Biochemist: The target is a YokE-like PH domain-containing protein from Microbispora, possibly just one domain of it, and the binder is a nanobody.

Target sequence: MPLPSTVRERCRPFLDPDEVLHYLFPAYTQGANFIFAVTDRTITILHCGAFNRDRPKGVYARLPRATRIGPVNTNLDPVFRCNGMGYRVDDQYVSTILAADAEIAGAPVLPPDPEWET

Starting nanobody: EVQLVESGGGLVQAGESLRLSCAASGSSGSPEFMGWYRQPPGKQREGVAAIMIFGGIDYAESVKGRFAISKANAKNTVYLQMNSLRPEDTAVYYCKVTINFKDYWGQGTQVTVSS

The two are predicted to dock like this:
Amino acid sequence: MPLPSTVRERCRPFLDPDEVLHYLFPAYTQGANFIFAVTDRTITILHCGAFNRDRPKGVYARLPRATRIGPVNTNLDPVFRCNGMGYRVDDQYVSTILAADAEIAGAPVLPPDPEWET
Amino acid sequence: EVQLVESGGGLVQAGESLRLSCAASGSSGSPEFMGWYRQPPGKQREGVAAIMIFGGIDYAESVKGRFAISKANAKNTVYLQMNSLRPEDTAVYYCKVTINFKDYWGQGTQVTVSS
């Protein structure tokens, strides 16, 4: 289920005005909430604090768009590692991460990390 | 096994202060998250204040400026200073601590604020 348009609007101020937002998904680590904003240029990781999953407070990291987010390990609750940290993500956003990674130039033509739902 | 013990609750008049404590014992690791939640009568449990390893301190909007969270690392203890209490702050207050990606909850302490 995609995040509401109101969440998208709350994320826009943290992005460059001409960036095109392609994917938006929440993630969790160690009691803190984050939003991954995948644009045409970056993967911007926004922190939301402890109690709100949908109100970003600031930028935790900006990564080049070519950064892979996955693979997502789905043996238990879905988890992935990105930018040196492990994140949990809801099941419904696993396909979002797959779609984002599939758009990276040269993806599927290189040996992937562990095979998963493609 | 990690155990959490809350203390410091009670009955007070509006405008008064209370200080809650939550001591974590039985842990072999340092907490990544220490925080307070509350469950008002007949309502769902809601977040109050938290100390996070990555984002510092966070407060619910309804308590900003009145409540202050702090910790004593040597004691694995988190505190909640509650000033200018209102009847709406009446709730069972729970501490939550996250250690090694596992959440632990206290049994709760009652705070009652009379007008």
């Amino acid at each position: 289920m995609p995040l509401p348009s109101t969440v998208r609007e709350r994320c826009r101020p943290f992005l460059d005005p001409d960036e095109v937002l392609h994917y938006l998904f929440p993630a969790y680590t160690q009691g803190a909430n984050f939003i991954f904003a995948v644009t045409d240029r970056t993967i911007t990781i926004l922190h939301c604090g402890a109690f709100n999953r949908d109100r970003p407070k600031g930028v935790y990291a900006r990564l080049p768009r070519a950064t892979r987010i996955g693979p997502v390990n789905t043996n238990l609750d879905p988890v992935f590692r990105c930018n040196g940290m492990g994140y949990r993500v809801d099941d419904q956003y696993v396909s979002t991460i797959l779609a984002a990674d599939a758009e990276i130039a040269g993806a599927p033509v290189l040996p992937p990390d562990p095979e998963w739902e493609t | 096994e990690v155990q959490l013990v809350e203390s410091g609750g009670g009955l007070v008049q509006a405008g008064e202060s209370l200080r809650l404590s939550c001591a974590a014992s039985g842990s072999s690791g340092s907490p990544e998250f220490m925080g307070w939640y509350r469950q008002p009568p007949g309502k769902q449990r809601e977040g109050v204040a938290a100390i996070m390893i990555f984002g510092g301190i966070d407060y619910a909007e309804s308590v900003k400026g009145r409540f202050a969270i702090s910790k004593a690392n040597a004691k694995n203890t988190v505190y909640l200073q509650m000033n200018s209490l209102r009847p709406e702050d009446t709730a069972v207050y729970y501490c939550k601590v996250t250690i090694n990606f596992k959440d632990y909850w206290g049994q709760g302490t009652q705070v009652t604020v009379s007008s």

Where is the site?

Structural biologist: It spans target strands carrying Y28, A32, F34, H47, G49, K57, Y60, M85 and R88, and loops carrying Q30, G31, A50 and F51. Nanobody numbering is sequential. All structures and outcomes here are model predictions, plausible but unverified by measurement.

Biochemist: Substitutions are always in the binder, and each round is compared with the current lead, initially the starting nanobody. With F33L+D58L+Y59I, would it hold the target more firmly?

Structural biologist: No, far less firmly, the model predicts, and no reliable pose emerges. In the lead, CDR1's F33 rests on target G31 and A50, while CDR2's Y59 grazes target F51. Binder D58 forms a salt bridge with target K57 and a hydrogen bond to the target's A50 backbone. Leucine can make neither, a plausible but unisolated cause.

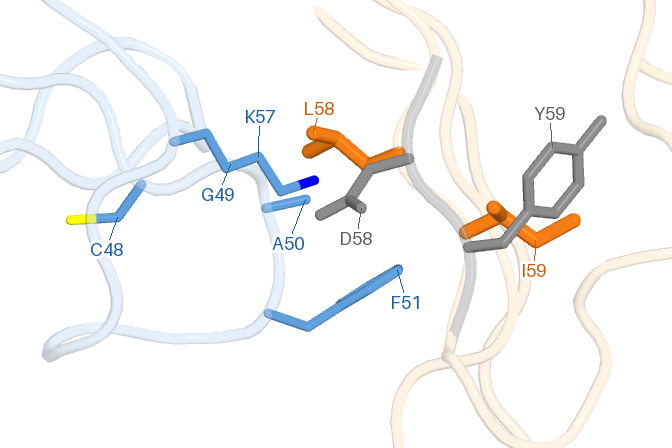
D58L and Y59I overlaid on the earlier pose near target A50, F51 and K57, with old side chains gray, new ones orange and target residues blue. These views use one predicted model apiece and draw its polar contacts as dashes; the text counts only contacts that most of the models share.

Biochemist: After I53T, how well does it bind?

Structural biologist: Better, by prediction. In CDR2, I53 only brushes target Q30, whereas T53 packs against it and forms a backbone-to-backbone hydrogen bond. The smaller, polar side chain may let the loop settle closer. This becomes the current lead.

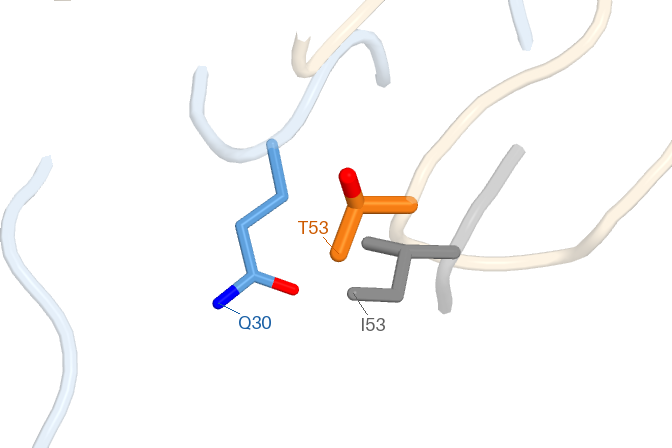
I53T beside target Q30.

Biochemist: What's the binding verdict on F33Y+F101E?

Structural biologist: Unfavorable: much weaker predicted binding, with no dependable pose. Binder F33 lies against target G31, where an added hydroxyl may not fit. CDR3's F101 packs on target Y87 and R88, with a backbone hydrogen bond to R88. Glutamate might complement arginine's charge, but gives up the ring's broad surface. Either change could be responsible.

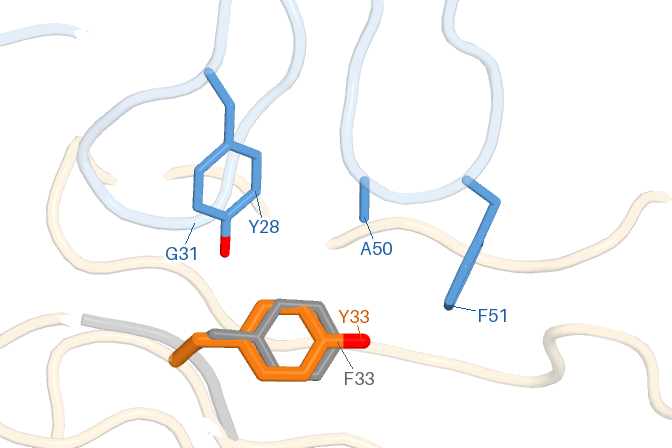
F33Y overlaid on the earlier pose near target Y28, G31, A50 and F51.

Biochemist: Verdict on F54V?

Structural biologist: Detrimental in the model. CDR2's F54 covers target Q30, A32, F34, H47 and Y60, and its backbone hydrogen-bonds to Q30's. Valine loses that bond and the A32 and H47 contacts, probably leaving this largely aromatic patch underfilled.

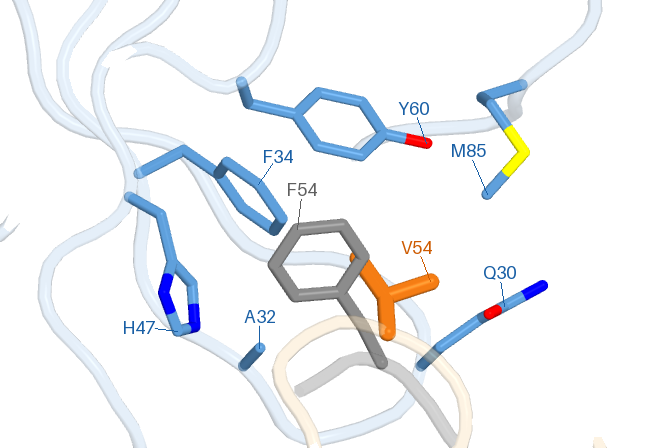
F54V among target Q30, A32, F34, H47 and Y60.

Biochemist: Does E32L+T53Q+D58F bind more tightly than the current lead?

Structural biologist: No, it is predicted to bind far less tightly, and its placement is uncertain. Both CDR1's E32 and CDR2's T53 sit against target Q30, so that contact is altered from two sides. Phenylalanine also removes the charge that pairs binder D58 with target K57.

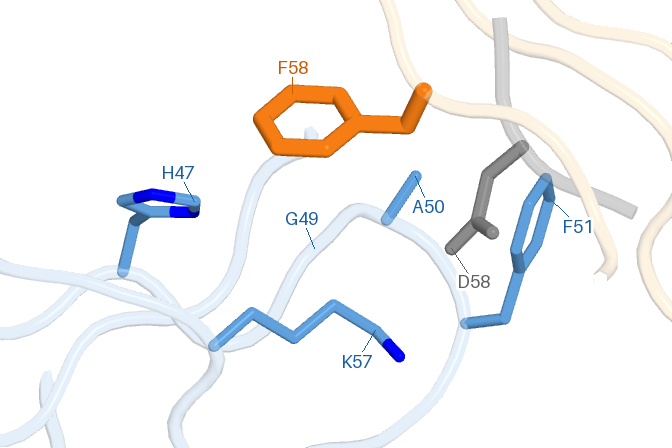
D58F near target G49, A50, F51 and K57.

Biochemist: True or false: T98E changes binding very little.

Structural biologist: False; predicted binding deteriorates. In CDR3, T98 skims target Y28, and E98 skims target G31 instead. Such faint contacts don't explain the loss.

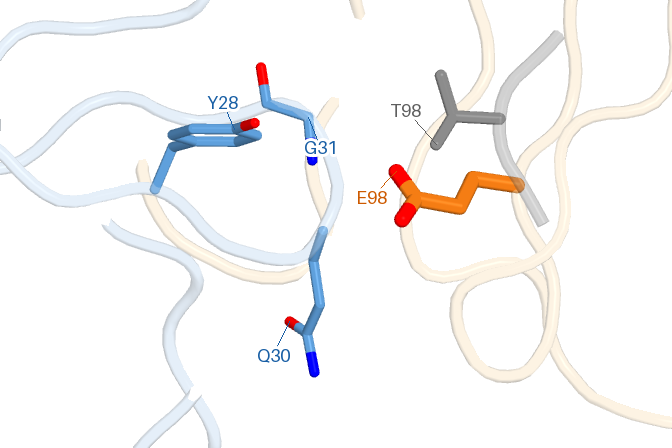
T98E near target Y28, Q30 and G31.

Biochemist: Would G55I give a firmer hold?

Structural biologist: No, a looser one is predicted. CDR2's G55 has no steady contact, and isoleucine reaches target F34, H47 and Y60. But binder T53 stops packing on target Q30, and binder D58 on target A50. Binder F54 already occupies that aromatic patch, so I suspect crowding shifts the loop.

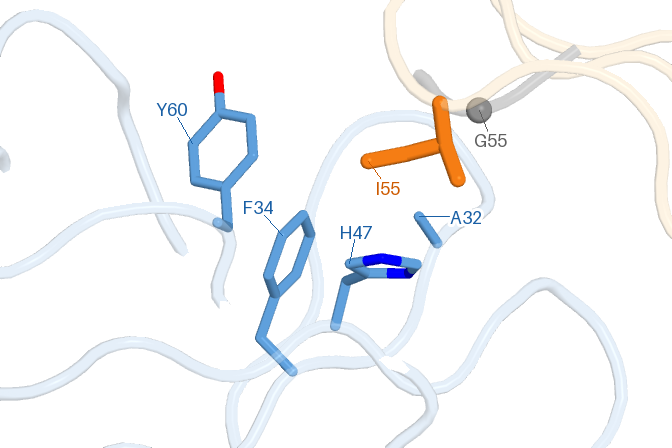
G55I beside target A32, F34, H47 and Y60.

Biochemist: How well does it bind after E32D?

Structural biologist: Less well, the model suggests. Aspartate keeps the charge and still packs on target Q30, but binder M52 loses target G31, and binder D58 loses its packing on target A50. The shorter side chain may alter how the nanobody sits in this background.

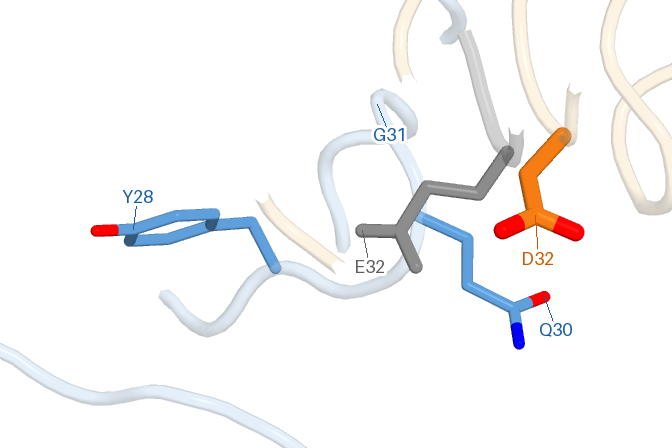
E32D near target Y28, Q30 and G31.

Biochemist: And the binding verdict on E32Y+M52F?

Structural biologist: Strongly unfavorable in prediction, without a credible pose. Binder E32 meets target Q30, while CDR2's M52 lies over target G31, A32 and A50. Flexible methionine can mold itself to those small residues, and rigid rings at either binder position may be too bulky.

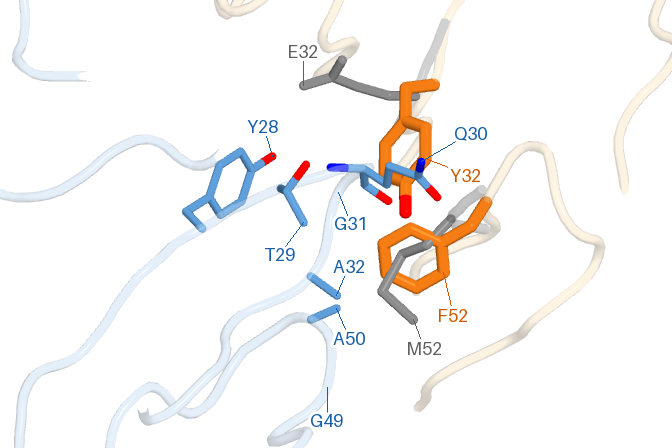
M52F and E32Y overlaid on the earlier pose near target Q30, G31, A32 and A50.

Biochemist: Your verdict on A50E+F54L+D58P?

Structural biologist: Severely detrimental, as modelled, with no settled pose. The binder's own A50, in CDR2, packs on target F51, so glutamate would put a charge against a hydrophobic ring. Leucine removes binder F54's aromatic surface, and proline sacrifices the salt bridge to target K57 while constraining the backbone. Their effects can't be separated.

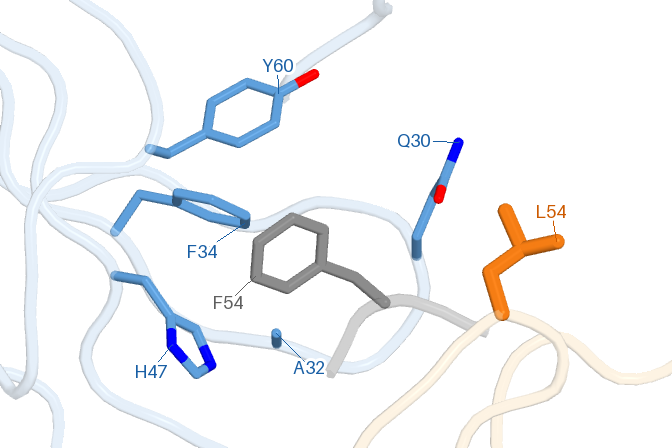
F54L overlaid on the earlier pose among target Q30, A32, F34, H47 and Y60.

Biochemist: Is M52Y+F54L+D58G a tighter binder than the current lead?

Structural biologist: No, it is expected to be far weaker, and the model can't place it confidently. Tyrosine brings bulk to the close fit over target G31 and A32, leucine offers the aromatic patch less surface, and glycine has no side chain for target K57. Any of these could contribute.

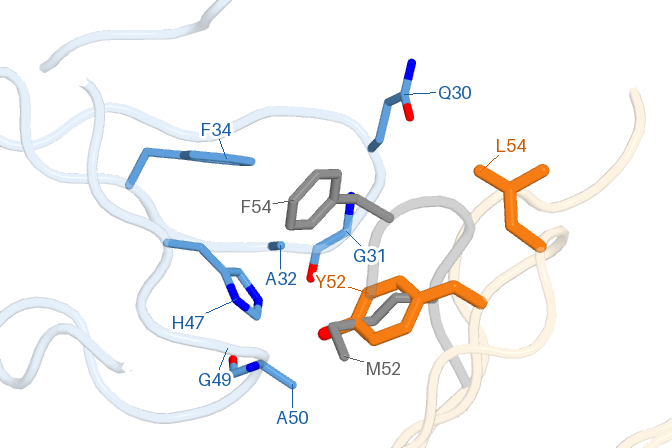
F54L and M52Y overlaid on the earlier pose near target G31, A32, F34 and H47.

Biochemist: True or false: E32L+F101D leaves binding much the same.

Structural biologist: False; predicted binding falls sharply. Binder L32 still packs on target Q30, but D101 abandons target Y87 and R88 and hydrogen-bonds to Q30 instead. Binder F33 and T98 gain contacts, while M52 loses target G31 and A32, and T53 its packing on Q30. The interface apparently rearranges, perhaps because binder F101's ring is gone.

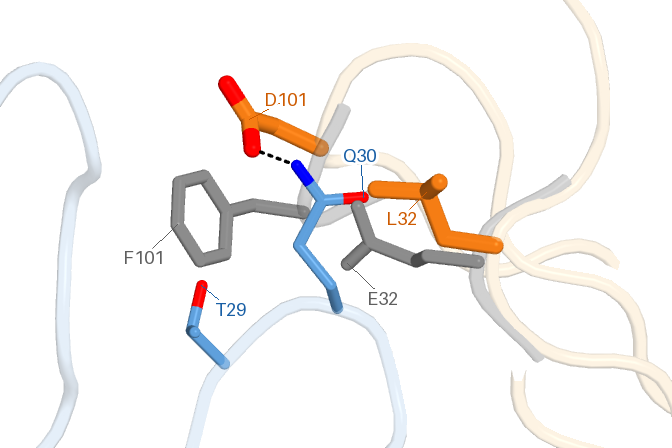
F101D and E32L near target T29 and Q30, with the old binder overlaid on the new pose.

Biochemist: With E32T alone, would the grip be firmer?

Structural biologist: No, weaker in the model. Threonine keeps the packing on target Q30 and adds a hydrogen bond to its backbone, and binder F33 and T98 gain contacts. Yet binder M52, T53 and D58 lose packing on target G31, Q30 and A50, respectively. The new bond seems not to repay the disturbance to CDR2.

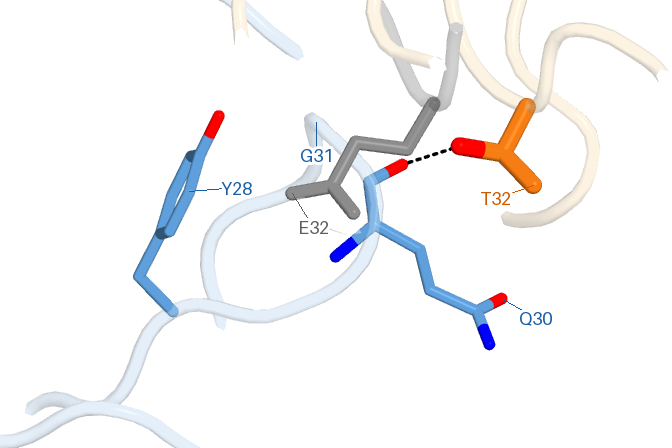
E32T near target Y28, Q30 and G31.

Biochemist: After E32N+A50E+M52T, how does it fare?

Structural biologist: Its predicted binding is much poorer, and no trustworthy pose appears. Asparagine shortens and neutralizes the side chain at target Q30, glutamate again confronts target F51, and threonine probably can't span target G31, A32 and A50 as methionine does.

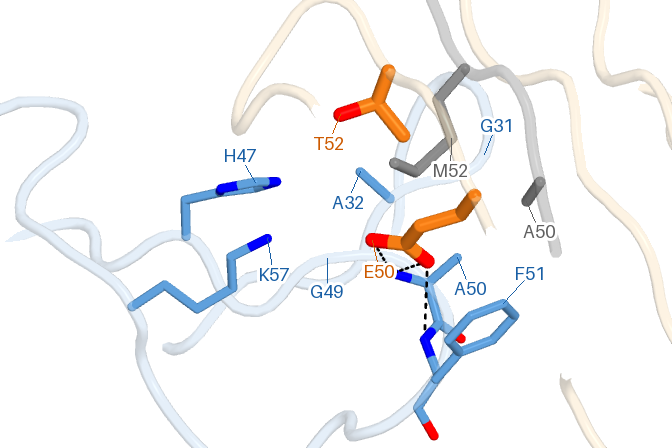
A50E and M52T near target G31, A32, A50 and F51.

Biochemist: What's the binding verdict on T53S+F54D+D58Y?

Structural biologist: Very unfavorable, by prediction, with the pose unresolved. Serine trims a methyl group beside target Q30. Aspartate puts a charge where binder F54 meets target F34 and Y60, likely a costly place to shed water, and tyrosine cannot keep the salt bridge to target K57.

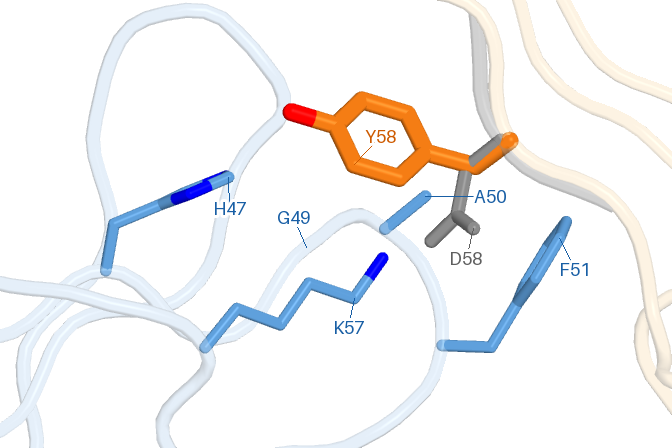
D58Y overlaid on the earlier pose near target G49, A50, F51 and K57.

Biochemist: Verdict on F54V+G55I+T98E?

Structural biologist: Beneficial in the model, although each substitution alone is predicted to hurt. Binder V54 touches target Q30, F34, Y60 and M85. Binder I55, replacing a glycine without steady contacts, covers target A32, F34, H47, G49 and Y60. Valine plausibly makes room for isoleucine, which fills the space phenylalanine vacates. The gain comes despite lost packing at binder T53 and D58. Binder E98 only grazes target G31, and its share is unknown. All three carry forward in the current lead.

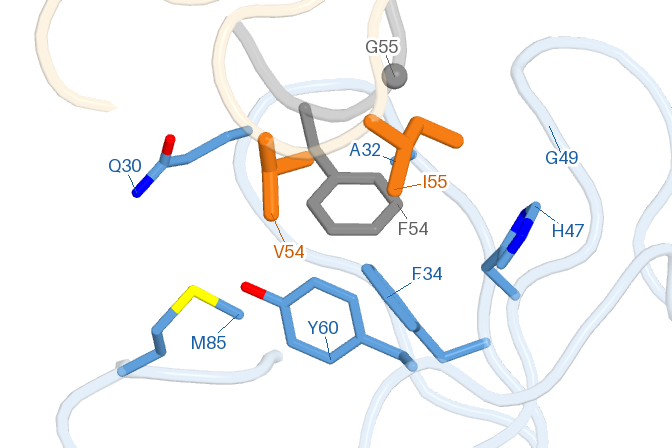
F54V and G55I among target Q30, A32, F34, H47, Y60 and M85.

Biochemist: Does T53Y+D58Y+F101D bind more tightly than that lead?

Structural biologist: No, far less tightly in prediction, with no convincing pose. Binder T53 now barely reaches target Q30, so tyrosine's effect there is unclear. The other changes remove binder D58's carboxylate from target K57 and binder F101's ring from target R88, probably weakening both contacts.

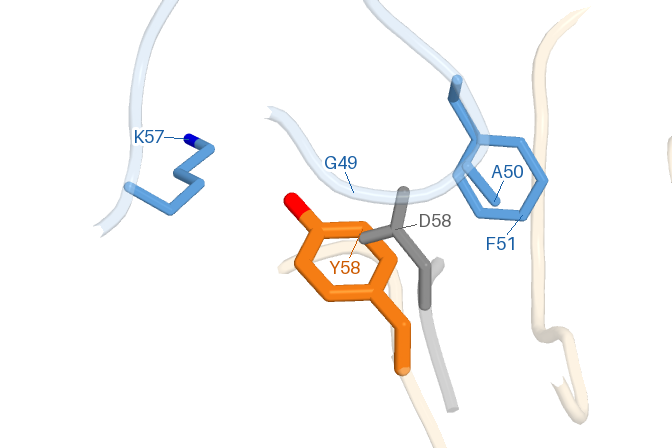
D58Y near target G49, A50, F51 and K57.

Biochemist: True or false: S30P+E32D makes little difference.

Structural biologist: False; predicted binding improves. Neither serine nor proline at binder position 30 contacts the target steadily, and D32 packs on target Q30 as E32 does. Elsewhere, binder E98 and F101 both gain packing on target Y28. Proline may stiffen CDR1 helpfully, but E32D alone hurts in an earlier background, so the credit can't be assigned. Both substitutions are kept.

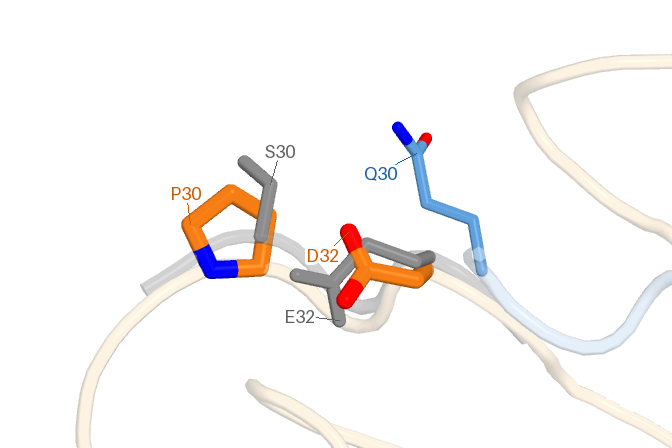
E32D and S30P near target Q30.

Biochemist: Which design is best overall?

Structural biologist: That last one, carrying S30P+E32D+I53T+F54V+G55I+T98E. It is predicted to bind far better than the start, with moderate confidence in the modelled interface.

Final sequence: EVQLVESGGGLVQAGESLRLSCAASGSSGPPDFMGWYRQPPGKQREGVAAIMTVIGIDYAESVKGRFAISKANAKNTVYLQMNSLRPEDTAVYYCKVEINFKDYWGQGTQVTVSS

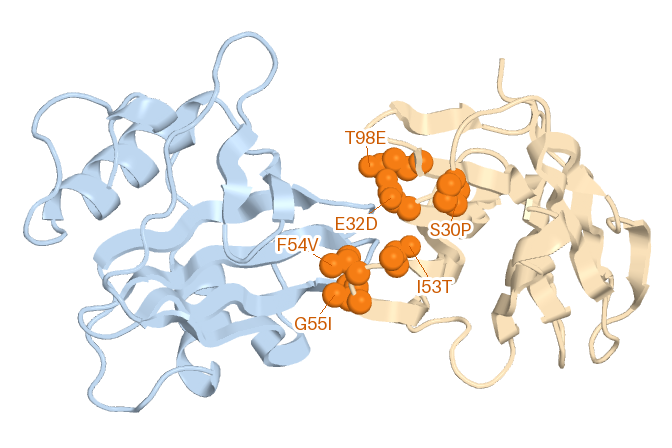
The final complex, with the target pale blue, the binder pale orange and side chains that differ from the start as orange spheres.

Biochemist: So what does this target want from a binder?

Structural biologist: The predictions favor hydrophobic side chains that fit together over target A32, F34, H47 and Y60, as binder V54 and I55 do. They favor flexible M52 and aromatic F33 against the small residues around target G31, and the binder's small A50 and framework Y37 against target F51.

Around that core, they favor binder D58 for target K57 and the target's A50 backbone, and aromatic F101 against target Y28 and R88. Threonine is preferred to isoleucine at binder position 53, near target Q30. Binder D32 on target Q30 and E98, which ends up hydrogen-bonded to target Y28, are favored only in combination with other changes, and P30 appears only alongside D32.

They argue against rings at binder position 52, charge at 50, 54 or 101, and replacing D58, though that evidence all comes from combined substitutions. They also warn against shrinking position 54 or enlarging 55 alone, and against adding a contact at the expense of the packing around it.